# Editing a minibinder against a Pseudomonas Imm45 family immunity protein

The target was an Imm45 family immunity protein from Pseudomonas.

Target sequence: MYEWKRLSDFDDLIARGVVIRSPSGGLYEEYVDIIVFDPLDRNRGMGGLIVSGQKAGMYLAIFPVESTEGRCLKKRWVIENWQRWFFPGVDVGDVYCARFPAPASLPKS

Starting binder: MNYEKLSLEKKKDFVLLISRILIFRTFKDGDIANRLMEKVFKIYDDLKEKGADEEELKEGIKEIARLYKEFKKEDQ

All structures and binding outcomes here were predicted by a model rather than measured.

## The start of helix 2

Round 1 changed binder Asn34 to Glu and was predicted to be advantageous. Asn34 had only grazed target Ile62 and Trp85, whereas glutamate rested against target Pro64, perhaps thanks to its longer reach. Although binder Met37 lost contact with target Trp85, this variant became the parent sequence.

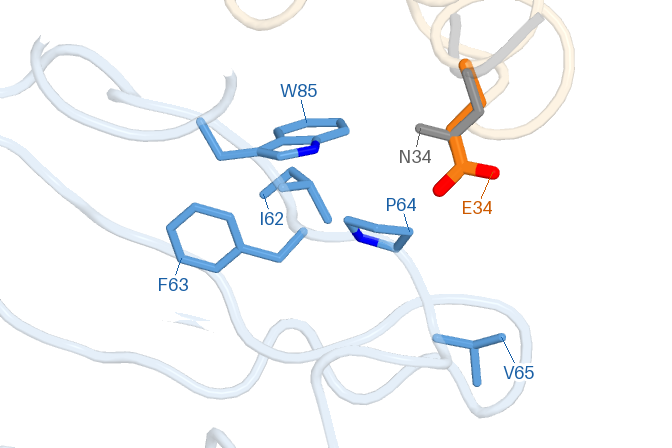
Asn34 (gray) to Glu (orange), with target Ile62, Pro64 and Trp85 among the residues in blue. Each close-up shows one of several predicted models, with close polar atoms joined by dashes; the discussion ignores those that don't recur across predictions.

Round 2, binder Gly30 to Glu, was predicted to weaken binding and was dropped. Glycine had scarcely reached target Arg44. Glutamate formed a salt bridge with it and met target Ile62, but also lay near target Asp41, where repulsion may have outweighed those gains.

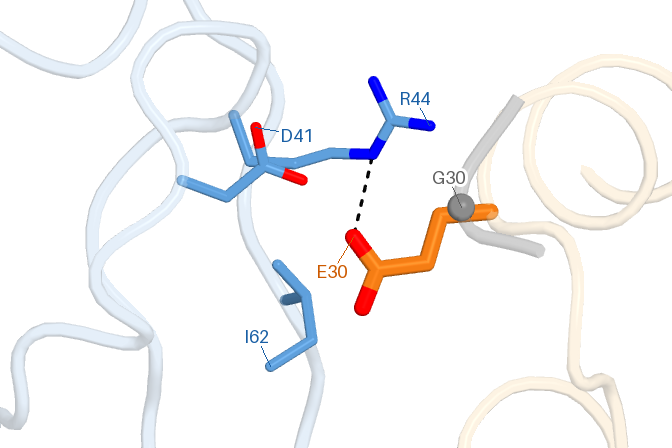
Gly30 to Glu, with target Asp41, Arg44 and Ile62.

## Helix 1 and the preceding loop

In round 3, binder Asp13 to Phe was predicted to be severely damaging. Aspartate had sat against target Pro88. The variant could not be placed reliably on the target, so its contacts offered no explanation, and Asp13 stayed.

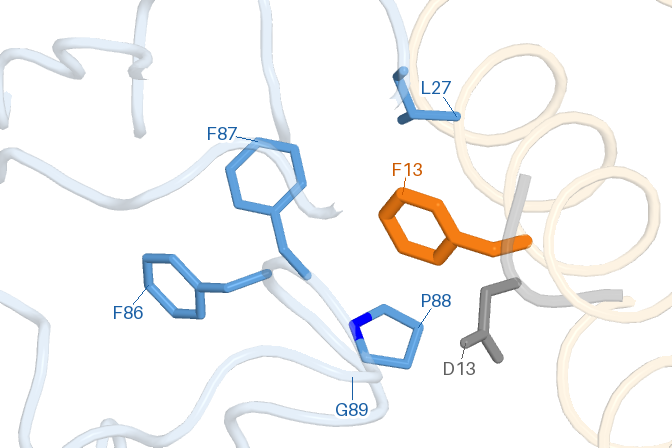
Asp13 to Phe, with target Leu27, Phe87, Pro88 and Gly89.

Round 4 changed binder Ile18 to Val, which was predicted to weaken binding and was not kept. Isoleucine had brushed target Lys55, while the shorter valine held no consistent contact. Binder Lys10 also lost its hydrogen bond to the backbone of target Gly25, suggesting a looser interface edge.

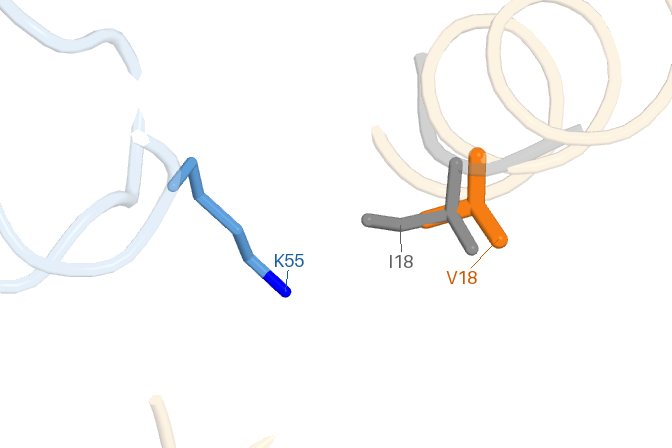
Ile18 to Val, with target Lys55.

Binder Leu6 to Ser, in round 5, was predicted to be damaging. This loop leucine had leaned on target Leu27, but small, polar serine found no lasting partner. Binder Met1 also left that target residue, and the binder's Lys10 hydrogen bond disappeared. Uncovering a hydrophobic patch probably contributed, and Leu6 was retained.

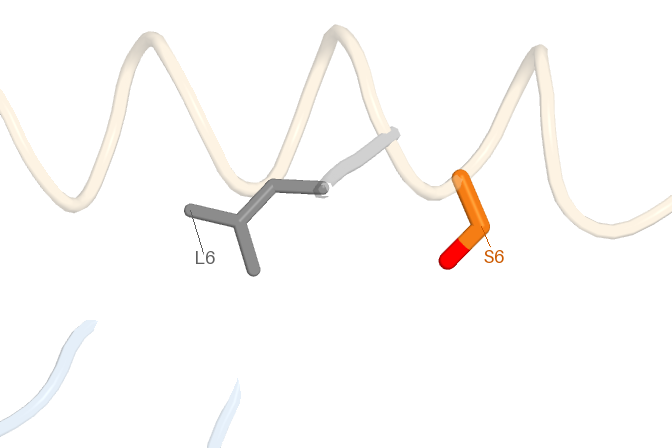
Leu6 to Ser, with the old binder overlaid on the new pose and no target residue near enough to draw.

Round 6, binder Arg25 to Asn, was predicted to strengthen binding greatly. Arginine had only skimmed target Met58. Asparagine settled against target Met58 and Tyr59 and hydrogen-bonded to the latter's backbone. The compact side chain may have let helix 1 sit more snugly, since binder Leu17 and Ile21 gained contacts with target Pro88 and Leu60, respectively. The edit entered the parent sequence despite losing binder Lys10's hydrogen bond, so that bond alone was unlikely to explain the previous two rounds.

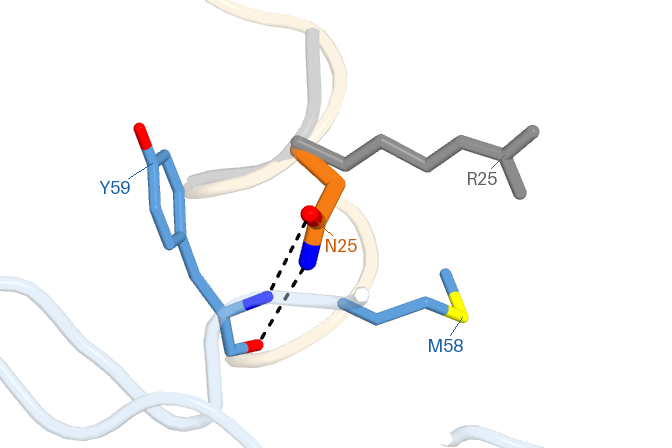
Arg25 to Asn, with target Met58 and Tyr59.

## The target helix around Trp85 and the loop around Leu27

In round 7, binder Phe41 to Thr in helix 2 was predicted to weaken binding sharply and was discarded. The ring had lain against target Arg84 and Trp85, whereas threonine reached only Arg84. Lost aromatic packing was a likely cost.

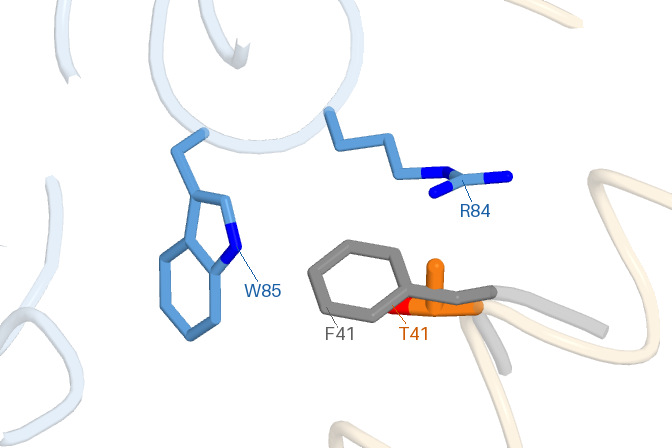
Phe41 to Thr, with target Arg84 and Trp85.

Round 8, binder Met1 to Pro, was predicted to be tolerated, leaving the parent sequence unchanged. Methionine had covered target Gly26, Leu27 and Tyr28, while proline hardly met Gly26. These contacts at the chain's tip apparently mattered little.

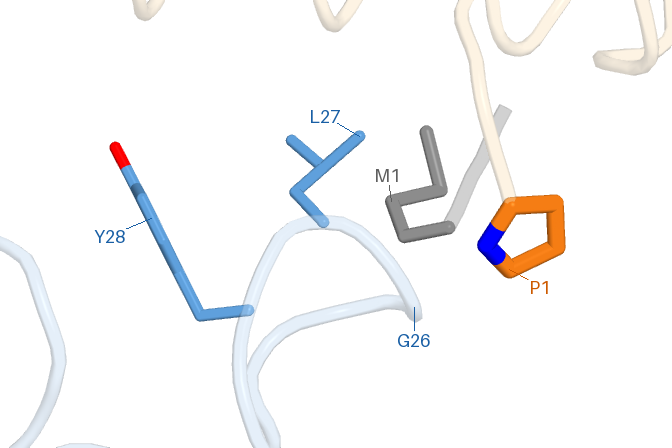
Met1 to Pro, with target Gly26, Leu27 and Tyr28.

Round 9 combined binder Leu17 to Ile with Arg20 to Thr and was predicted to be highly damaging. Leu17 had contacted target Phe87 and Pro88, and Arg20 had hydrogen-bonded to the backbone of target Leu60, Arg84 and Phe86. No dependable binding arrangement emerged, and neither edit was kept. Threonine was probably too short to span those backbone groups, although the edits' effects could not be separated.

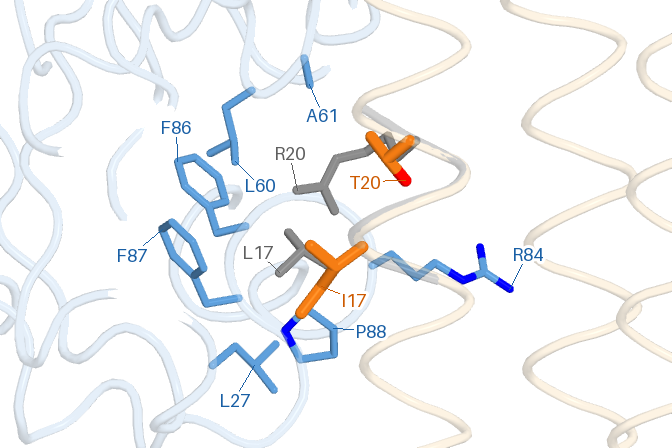
Arg20 to Thr and Leu17 to Ile, overlaid on the earlier design's pose, with target Leu60, Arg84, Phe86, Phe87 and Pro88.

Binder Asp13 to Tyr and Phe41 to Trp, paired in round 10, were predicted to weaken binding greatly and were rejected. Tyrosine kept the contact with target Pro88 and added Gly89. Tryptophan preserved the old ring's contacts and bonded to the backbone of target Arg84. However, binder Asp31 and Glu34 lost the salt bridges to target Arg44 present in the parent sequence, and binder Leu17 left target Pro88. Either bulkier side chain might have shifted the binder.

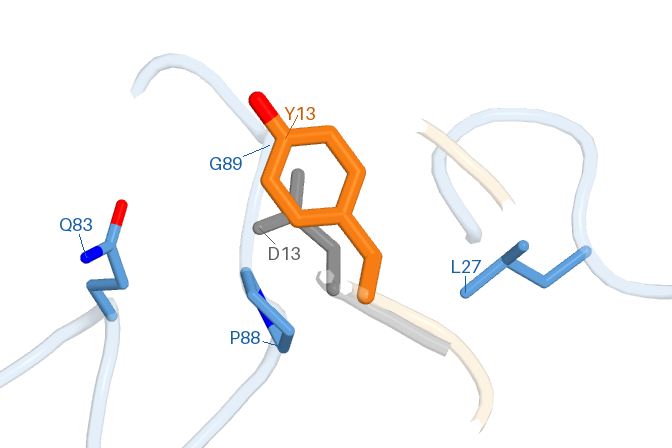
Asp13 to Tyr, with target Leu27, Gln83, Pro88 and Gly89.

Round 11, binder Leu16 to Arg plus Glu34 to Gln, was predicted to be very damaging. Position 16 traded contact with target Pro88 for a place beside the likewise positive target Arg84. Neutral glutamine gave up the salt bridge to target Arg44, and binder Asp31 lost its bridge too. Both edits plausibly worsened the charge match, and neither was carried forward.

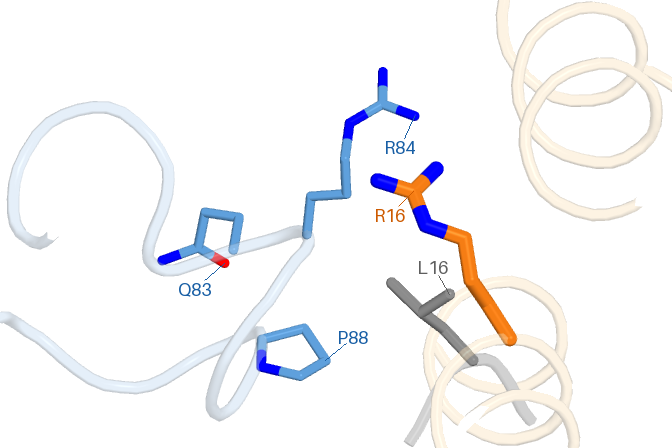
Leu16 to Arg, with target Gln83, Arg84 and Pro88.

In round 12, binder Phe14 to Trp was predicted to be neutral and was not adopted. Phenylalanine had rested on target Leu27, while tryptophan made no persistent contact, suggesting that this interaction was dispensable.

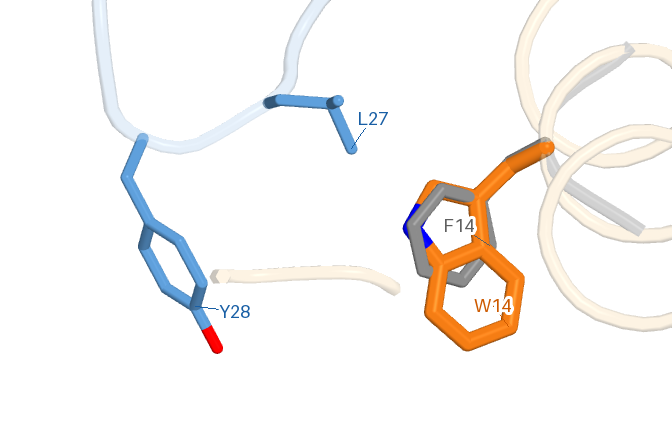
Phe14 to Trp, with target Leu27 and Tyr28.

Round 13 changed binder Phe41 to Tyr and was predicted to weaken binding markedly. The ring still lay against target Arg84 and Trp85 and gained a hydrogen bond to the Arg84 backbone, while binder Arg20 lost its packing against target Leu60. Accommodating the hydroxyl may have disturbed the fit, but the contacts did not explain so large a penalty. Phe41 stayed.

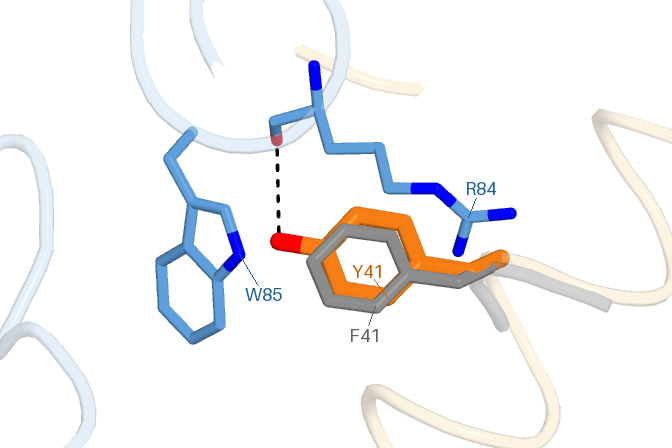
Phe41 to Tyr, with target Arg84 and Trp85.

## The target surface from Tyr28 and Lys55 to Arg84

Round 14 paired binder Ile18 to Glu with Asp45 to Glu and was predicted to be advantageous. Where isoleucine had only grazed target Tyr28 and Lys55, Glu18 packed against and hydrogen-bonded to the tyrosine and formed a salt bridge with the lysine. Binder Leu17 and Ile21 shifted their contacts toward target Tyr28, and binder Lys10 regained its hydrogen bond. Position 45 kept its salt bridge to target Arg84. The new contacts centred on position 18, but neither edit was tested alone. Both joined the parent sequence.

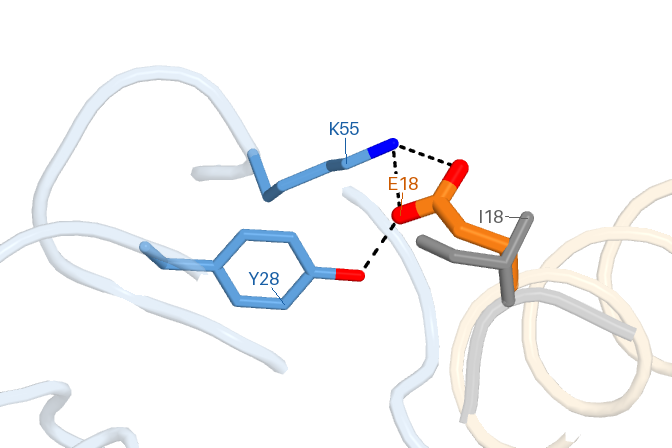
Ile18 to Glu, with target Tyr28 and Lys55.

In round 15, binder Arg20 to Gln with Glu34 to Asn was predicted to be damaging and was set aside. Glutamine retained backbone hydrogen bonds to target Leu60 and Trp85 but lost those to Arg84 and Phe86. Asparagine merely brushed target Pro64, where glutamate had rested. Shorter reach or lost charge at either position could have been responsible.

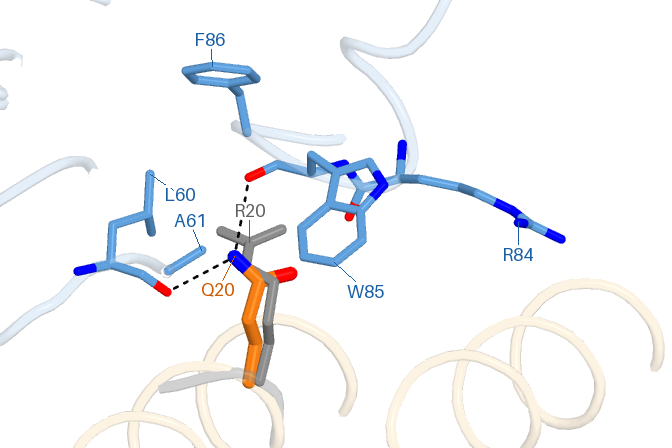
Arg20 to Gln, with target Leu60, Arg84, Trp85 and Phe86.

Binder Phe41 to His, in round 16, was predicted to weaken binding and was not retained. Histidine kept the contacts with target Arg84 and Trp85 and bonded to the Arg84 backbone, but binder Arg20 lost its hydrogen bond to target Trp85. A more polar ring seemed a poorer match for this patch.

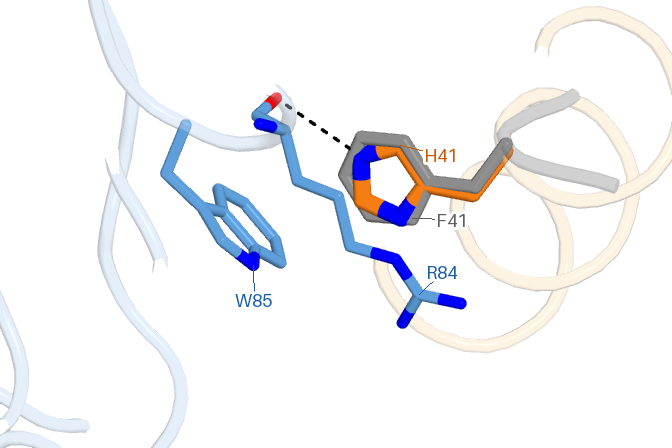
Phe41 to His, with target Arg84 and Trp85.

## The whole interface

The best design carried Ile18 to Glu, Arg25 to Asn, Asn34 to Glu and Asp45 to Glu. It was predicted to bind far better than the start, with a confidently modelled interface.

Final binder: MNYEKLSLEKKKDFVLLESRILIFNTFKDGDIAERLMEKVFKIYEDLKEKGADEEELKEGIKEIARLYKEFKKEDQ

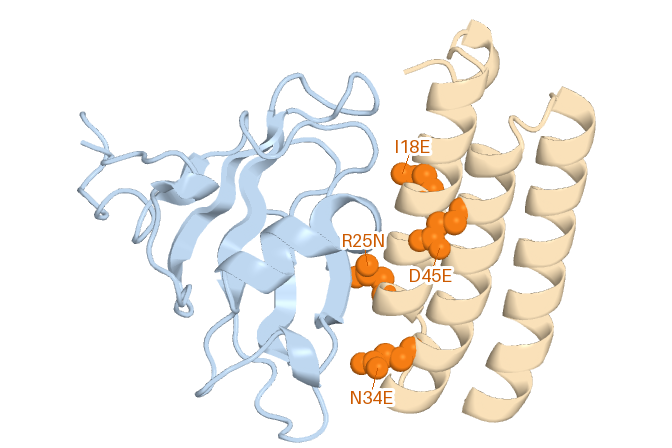
The final complex, with the target pale blue, the binder pale orange and side chains that differ from the start as orange spheres.

On binder helix 1, the predictions favored a long hydrogen-bond donor, Arg20, reaching the target backbone at Leu60 and Arg84 through Phe86, although it was only edited in pairs. Hydrophobic binder Leu16, Leu17, Ile21 and Phe24 surrounded it, and compact, polar Asn25 suited the backbone of target Tyr59. On helix 2, they favored the plain ring of Phe41 against target Arg84 and Trp85, and in the loop, Leu6 against target Leu27. Binder glutamates fitted at 34, near target Pro64 and Arg44, and jointly at 18 and 45, facing target Lys55 and Arg84.

The predictions argued against aromatic bulk at binder position 13, smaller, larger or more polar replacements at 41, and like charges beside target Asp41 or, less certainly, Arg84.